User: Which surface of this target, a minor capsid protein, is the minibinder meant to cover?
Target sequence: MAGQLDTVLKNVAKQVVSQLGNALDSSIIYTRKGISSYDTDSGEYITIDTTYEIKVPIEFVQSSEESGFQENIARLYITPDLIGDSQPLLQDEITLTFSGSTRGAKITDIRTLKGAQEYLFRIDVIF
Starting binder sequence: GLSPEERRELLEEAERGIKKDGSYRAKLFFLEVLMEFFEIFRGSGNPDVVRFLEALARIVEEALREAPPPSPEDEREFEEIRRRLRA

Here is the predicted structure of the unmutated complex.
Amino acid sequence: MAGQLDTVLKNVAKQVVSQLGNALDSSIIYTRKGISSYDTDSGEYITIDTTYEIKVPIEFVQSSEESGFQENIARLYITPDLIGDSQPLLQDEITLTFSGSTRGAKITDIRTLKGAQEYLFRIDVIF
Amino acid sequence: GLSPEERRELLEEAERGIKKDGSYRAKLFFLEVLMEFFEIFRGSGNPDVVRFLEALARIVEEALREAPPPSPEDEREFEEIRRRLRA
């Protein structure tokens, strides 16, 4: 019943993420590792991963250390619909695509912005 | 990016939603989300996105100012967000 403004917030988050991802022409490959399952035909355990290739803004977090950059840190902003209406997990894998390069990245932090619904995930990665 | 027409439509939709949905808590989360995007914007230098989010924030902030906060915790949260928006 009290969900109309909540729906607008979700739509605004989706539009802002999409607008920034398109404007920056930045994207990631988000991979959810599958759970091992027994395949009765082969008699083996198999794993099927789910991948999402999505355009999202990537914020490169600069260290202000005078000795130079010790770690490459990036901050990503992802709406739930971009990863199948699921929540990110620390074991999920991310590949960053920027400036014609691709780099594997590891999730180090996940923050969820929510009200009645989840609106936005802020994901920090090292690469 | 968003066309001017799409931005205008979202602003009108937000205003209608505020009039129909009086939830103080939802409006606070809207501003919190906008604060995160302001942090991104300042680094990008995209004036059209900045102006769009400023217009959205203004609409919600005015609505919050017109209603008494439901609790002291909500009041402190609103004042903190306002302080961050001005920085």

Model: Mainly one helix near the target's start, running from Q4 to A23. Its V8, L9, V12, V16 and L20 offer a greasy strip, with Q4, Q15 and Q19 as polar neighbors. Strand residues Y77, L113, Y119 and L120 add more nonpolar surface, and M1 and A2 sit in a loop at one end. Everything said here about structure and binding is computed, not observed at the bench. The starting design is the first baseline, and only a variant predicted to improve on the baseline replaces it.

User: The baseline has no reliable modelled position on the target, so its contacts are unknown. Take K20A in binder helix 1 with I40E in helix 2. Does this variant exceed, match or fall short of the baseline?

Model: It is predicted to match it, so the baseline stays. There is still no dependable pose, so contacts can't say what losing a positive charge at 20 or gaining a negative one at 40 does.

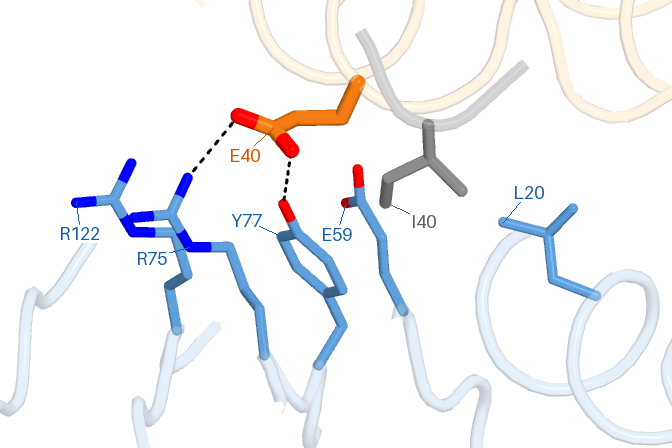
I40E on the binder, with target residues L20, E59, R75, Y77 and R122; the old side chain is gray, the new one orange and the target blue. Dashes in these pictures mark polar contacts in a single prediction; the text follows the consensus of the predictions, so the two can differ.

User: What do L2F in the first loop, D21L in helix 1 and F37H in helix 2 do to binding? The old contacts are again unknown.

Model: Together they are predicted to weaken it, and the baseline stays. No reliable pose appears. F37H swaps a greasy ring for a more polar one, a possible cost near a nonpolar surface, but the three mutations can't be separated.

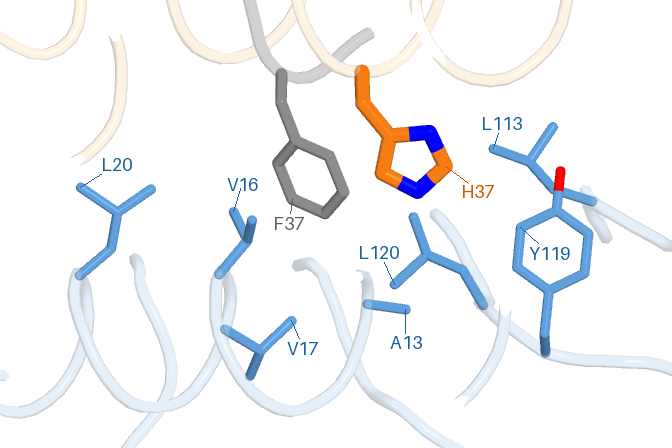
F37H on the binder, with target residues including A13, V16, L20, L113 and Y119.

User: Do F30M and F37M, both in helix 2, do anything to binding? Neither phenylalanine has a known contact.

Model: Not really; the prediction is neutral, and the baseline stays. Methionine is also nonpolar, which may be why little changes, though no trustworthy contacts exist to check that.

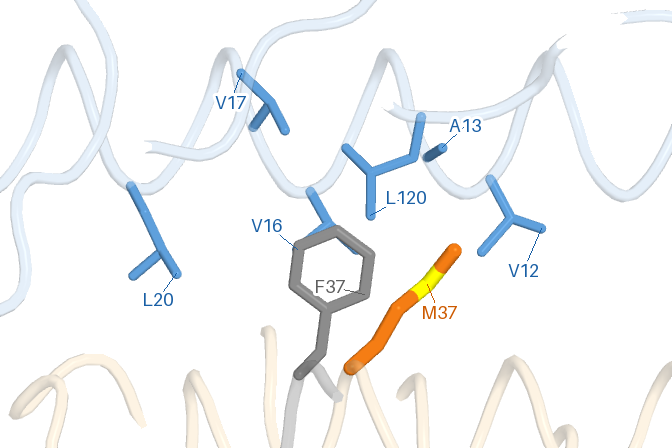
F37M on the binder, with target residues including V12, A13, V16, L20 and L120.

User: What happens to binding with F30V and V33F in helix 2 plus V49W in helix 3, all from positions without known contacts?

Model: It likely stays put, so the baseline is kept. All three swaps trade one nonpolar side chain for another of different size. Without a settled pose, the variant can't show which sizes fit.

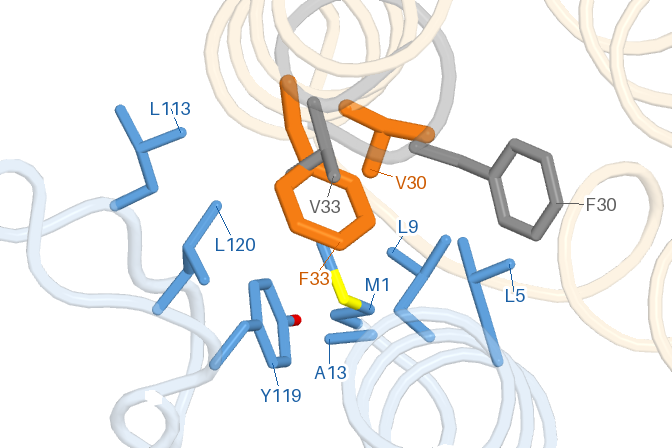
V33F and F30V on the binder, with target residues including M1, L5, L9, L113 and Y119.

User: Next, E36H and I40D, both in helix 2 and both without known contacts. Does the variant retain, exceed or fall short of the baseline's binding?

Model: It is predicted to fall short, and the baseline stays. One mutation removes an acid and the other puts one in place of a greasy side chain. Either could hurt, and the missing contacts leave the cause open.

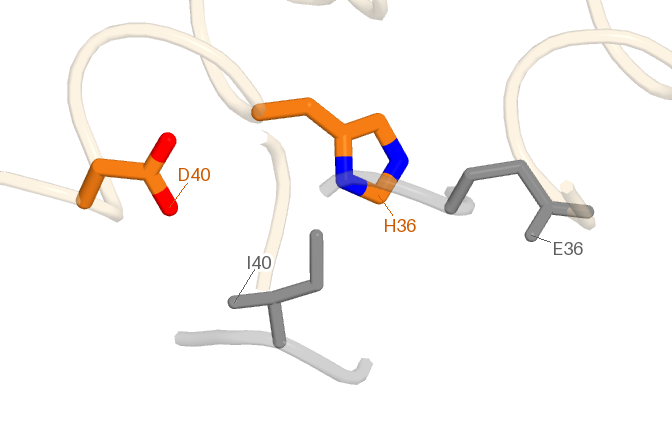
E36H and I40D, with the old binder laid onto the new pose; no target residue is close enough to be drawn.

User: What does F30L alone do to binding? F30 still has no known contact.

Model: Nothing notable is predicted, and the baseline stays. Leucine keeps the position nonpolar, a plausible reason for the small effect, but again there is no firm pose.

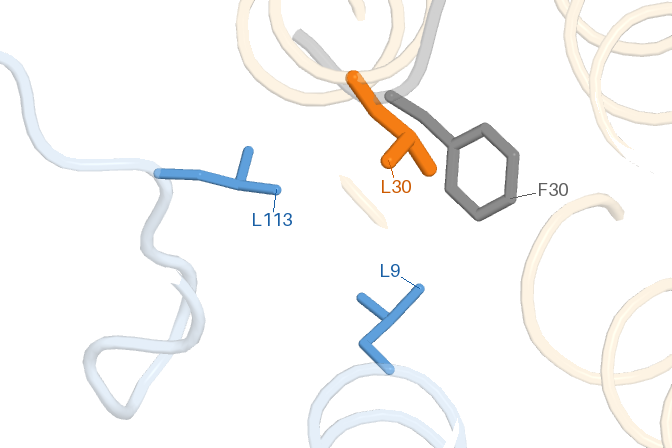
F30L, with the old binder laid onto the new pose and target residues L9 and L113.

User: Does combining A14R in helix 1, E36K in helix 2 and N46L in the loop before helix 3 do anything? The old contacts are unknown.

Model: Yes, it is predicted to weaken binding, so the baseline stays. Two mutations add positive charge, one of them by reversing an acid, which may suit this surface poorly. The variant doesn't isolate any of the three.

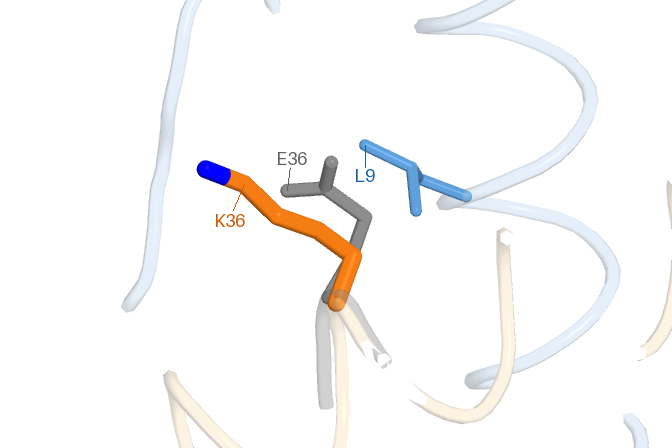
E36K, with the old binder laid onto the new pose and target residue L9.

User: What happens with F29E and F37M in helix 2, again from positions without known contacts?

Model: Binding is predicted to go up, and this variant becomes the baseline, carrying both mutations. The model now settles on a definite pose, with M37 packed against L9 and A13 and E29 making no steady contact. A flexible, nonpolar methionine suits those neighbors, but F37M was neutral alongside F30M, so the gain can't be assigned to it alone.

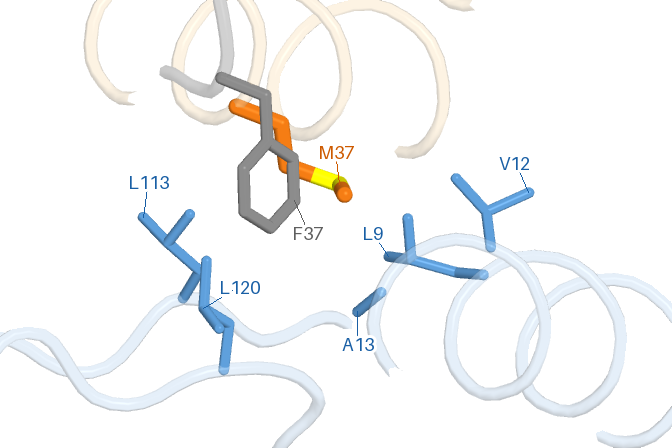
F37M, with the old binder laid onto the new pose and target residues L9, V12, A13, L113 and L120.

User: With contacts now visible, A14 in helix 1 lightly meets V8, and E36 in helix 2 packs against L113. Does a variant with A14R and E36L hold its own against the new baseline?

Model: No, it is predicted to fall far short, and the baseline stays. The reliable pose disappears. A long, charged arginine may be hard to fit where a small alanine sat beside V8, while E36L removes an acid. Their shares of the loss are unknown.

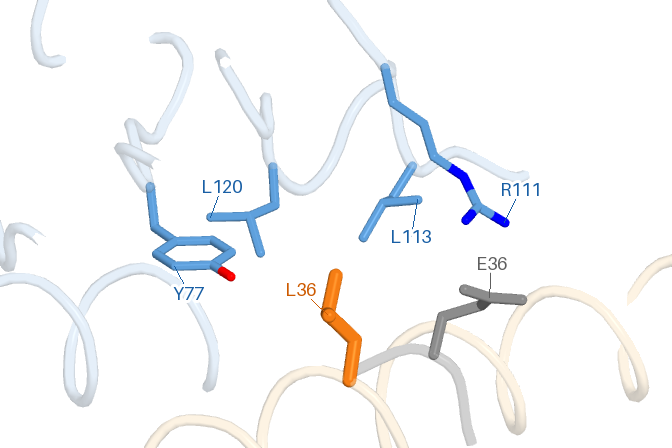
E36L on the binder, with target residues Y77, R111, L113 and L120.

User: What do G1S in the first loop and Y24F in helix 2 do? G1 brushes Q15 and Q19; Y24 has no steady contact.

Model: The prediction shows no notable change, and the baseline stays. S1 lightly meets Q19 and N22, and F24 still has no steady contact. With such slight contacts before and after, a small effect is unsurprising.

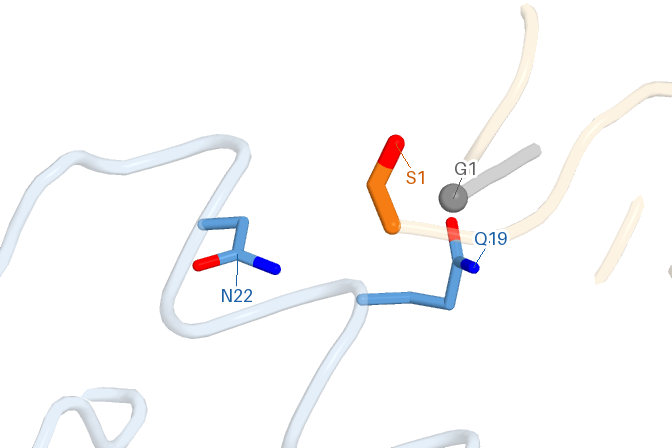
G1S, with the old binder laid onto the new pose and target residues Q19 and N22.

User: Now D21P in helix 1, K27L in helix 2 and V49I in helix 3. D21 packs against L5, K27 only grazes it, and V49 packs against V16. Any effect?

Model: Not much; binding is predicted to hold steady, and the baseline stays. P21 keeps only a light touch on L5, L27 packs there more fully, and I49 packs against Q19 instead of V16. The gain at 27 may offset the loss at 21, though the variant can't prove it.

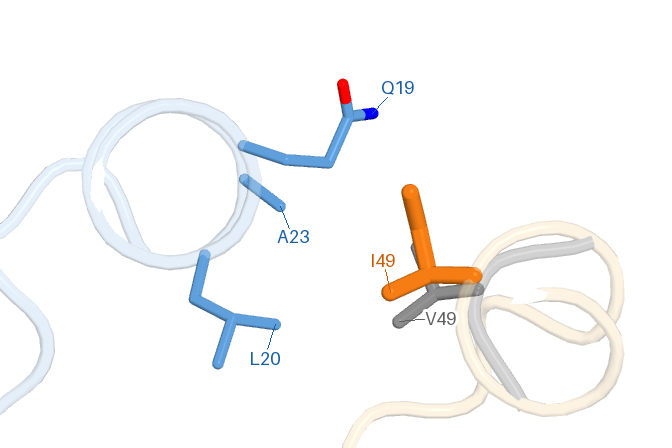
V49I, with the old binder laid onto the new pose and target residues Q19, L20 and A23.

User: What happens with G1N and L2N in the first loop and F41Y in helix 2? G1 brushes Q15 and Q19, L2 packs against Q19, and F41 packs against V16, L20, Y77 and L120.

Model: Binding likely stays put, and so does the baseline. N2 hydrogen-bonds with Q15 and Q19, while N1 only grazes Q19 and N22. Y41 packs against L20 and L24, losing its other partners, and I40 loses Y77. New polar contacts may be compensating for lost greasy ones.

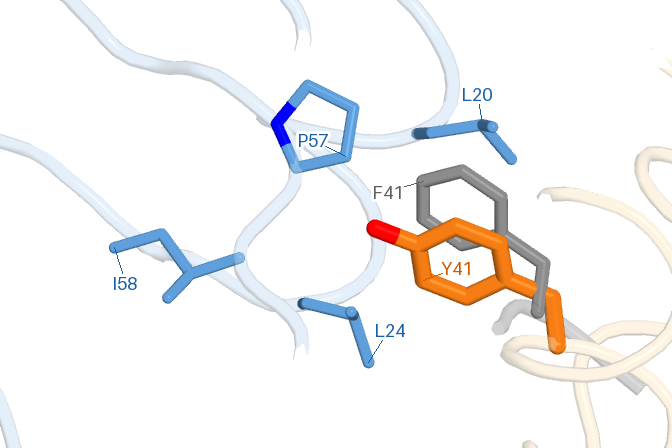
F41Y, with the old binder laid onto the new pose and target residues L20, L24, P57 and I58.

User: G17 in helix 1 lightly touches Q4. Does G17A alone exceed, match or fall short of the baseline?

Model: It is predicted to exceed it by a large margin, and G17A is carried forward in the new baseline. A17 packs against Q4, and V49 also gains packing against Q19. Alanine's extra methyl group adds contact and generally favors a helix more than glycine does, either of which could contribute.

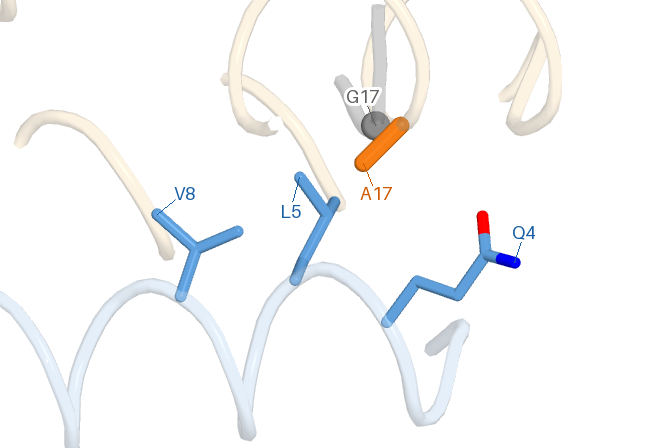
G17A on the binder, with target residues Q4, L5 and V8.

User: What do M35V in helix 2 and D48I and R65E in helix 3 do to binding? D48 lightly touches Q19; the other two have no steady contact.

Model: They are predicted to strengthen it, and all three join the baseline. Their own contacts stay as they were. Elsewhere, G1's backbone hydrogen-bonds to Q15 and S18, and L2 packs against V16, while V33 and M37 lose L113 and S44 loses L20. The direct contacts don't explain the gain or single out a mutation.

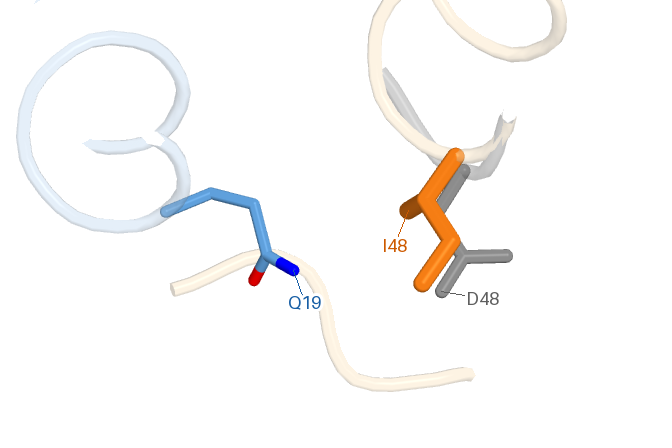
D48I on the binder, with target residue Q19.

User: A14 in helix 1 now grazes L5 and V8. Does A14S do anything to binding?

Model: Not really; it is predicted to be neutral, and the baseline stays. S14 still grazes V8 but not L5, and L53 gains packing against V16. Serine is nearly as small as alanine, which may explain the tolerance.

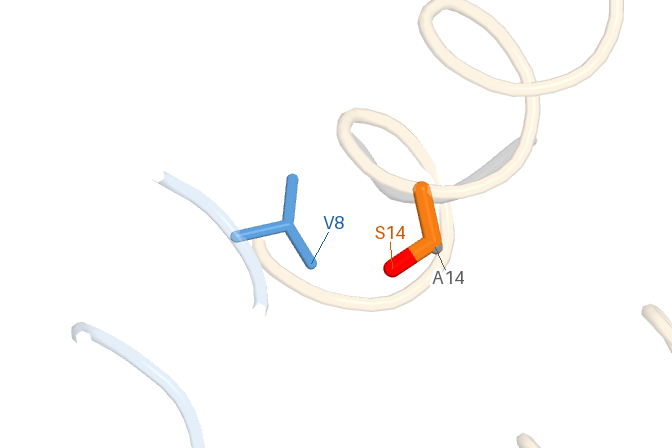
A14S on the binder, with target residue V8.

User: A26 in helix 2 lightly touches M1, A2 and L5. What happens with A26D?

Model: Binding likely stays put, and the baseline is unchanged. D26 packs against M1 and A2 but no longer meets L5. That exchange may roughly balance out.

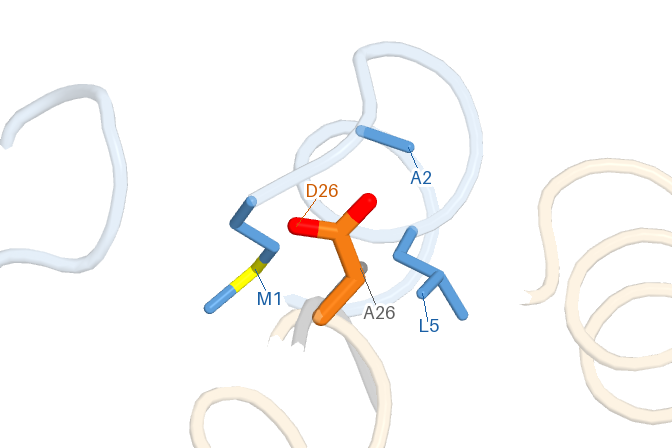
A26D on the binder, with target residues M1, A2 and L5.

User: Add I40E in helix 2 and V49M in helix 3 to that same A26D. In the baseline, I40 packs against Y77, and V49 against V16, Q19 and L20. Where does this variant land?

Model: Far short of the baseline, by prediction, so the baseline stays. The pose shifts: D26 now grazes K114, G115 and Y119, E40 sits close to the like-charged E59, and M49 loses V16. A new salt bridge from E32 to R111 doesn't rescue it, and the contacts of G1 and L2 with the target helix are lost. Since A26D alone is neutral, suspicion falls on I40E, V49M or the combination; charge repulsion at E59 is one plausible cause.

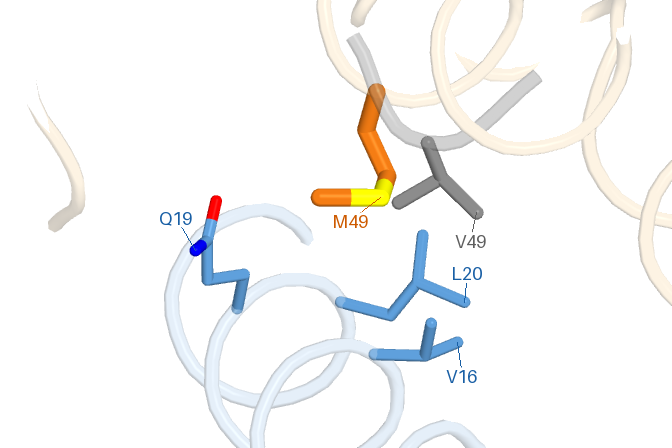
V49M on the binder, with target residues V16, Q19 and L20.

User: What does V49F do by itself, given that V49 packs against V16, Q19 and L20?

Model: It is predicted to weaken binding greatly, and the baseline stays. F49 meets the same three residues, but the pose shifts. E32 gains a salt bridge with R111, while G1 loses its backbone hydrogen bonds and L2 its packing on V16. The bulkier ring may force the binder out of its better position.

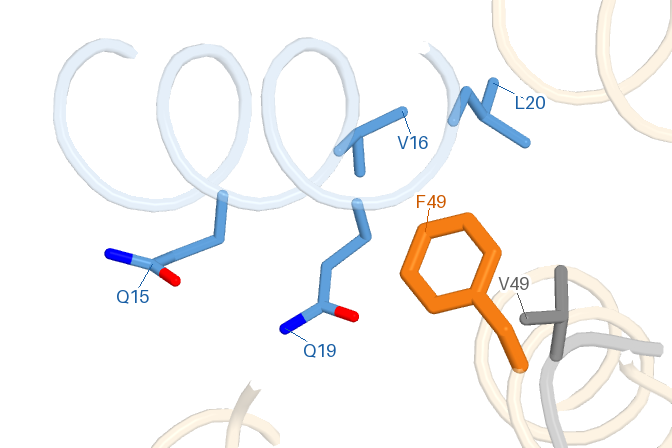
V49F, with the old binder laid onto the new pose and target residues Q15, V16, Q19 and L20.

User: E6 in helix 1 lightly touches Q15. Does E6T alter binding?

Model: No notable change is predicted, and the baseline stays. T6 packs against Q15, but L10 loses its packing against N11. The gain and loss may cancel.

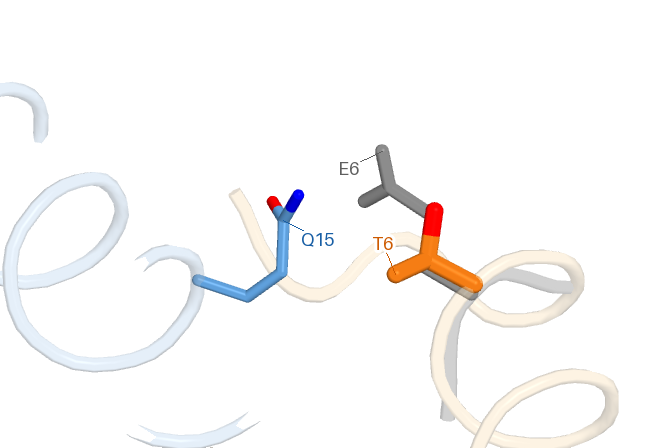
E6T on the binder, with target residue Q15.

User: Which design is the overall best, then?

Model: The baseline carrying F29E, F37M, G17A, M35V, D48I and R65E, predicted to bind far better than the starting design.
Best design sequence: GLSPEERRELLEEAERAIKKDGSYRAKLEFLEVLVEMFEIFRGSGNPIVVRFLEALARIVEEALEEAPPPSPEDEREFEEIRRRLRA

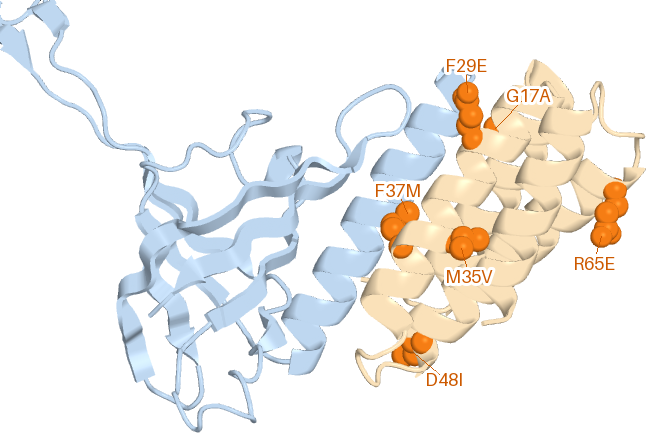
The whole complex, with the target pale blue, the binder pale orange and the side chains that differ from the start shown as orange spheres.

User: What does this target want from a binder?

Model: The predictions favor a nonpolar core laid along the target helix. In the best design, F41 spans V16, L20, Y77 and L120, M37 meets V12, A13 and Y119, and F30 covers M1, L5, V8 and L9. Position 41 favors a large aromatic side chain; tyrosine is tolerated in a mixed variant. Position 37 accepts methionine, while histidine appears only in a weaker combination.

Position 49 favors a modest nonpolar side chain. Valine packs against V16, Q19 and L20, isoleucine is tolerated in a mixture, and phenylalanine is the clearest thing to avoid. Tryptophan was neutral only before there was a reliable pose, so it offers little reassurance. At 17, alanine is clearly favored over glycine beside Q4 and L5. At 14, small side chains are safer: serine is tolerated, while arginine appears only in weaker mixtures.

Keep E36, which packs against L113 and hydrogen-bonds with Y119; histidine, lysine and leucine there all come in weaker combinations. Keep I40 nonpolar against Y77, and be wary of an acid near E59, although I40E was neutral in the early, unposed variant. Around the edge, polar contacts help hold the modelled pose: E29 hydrogen-bonds to M1's backbone, and the backbones of G1 and L2 reach Q15, S18 and Q19. Positions 6 and 26 look more forgiving. Whether any of these designs truly binds remains unknown.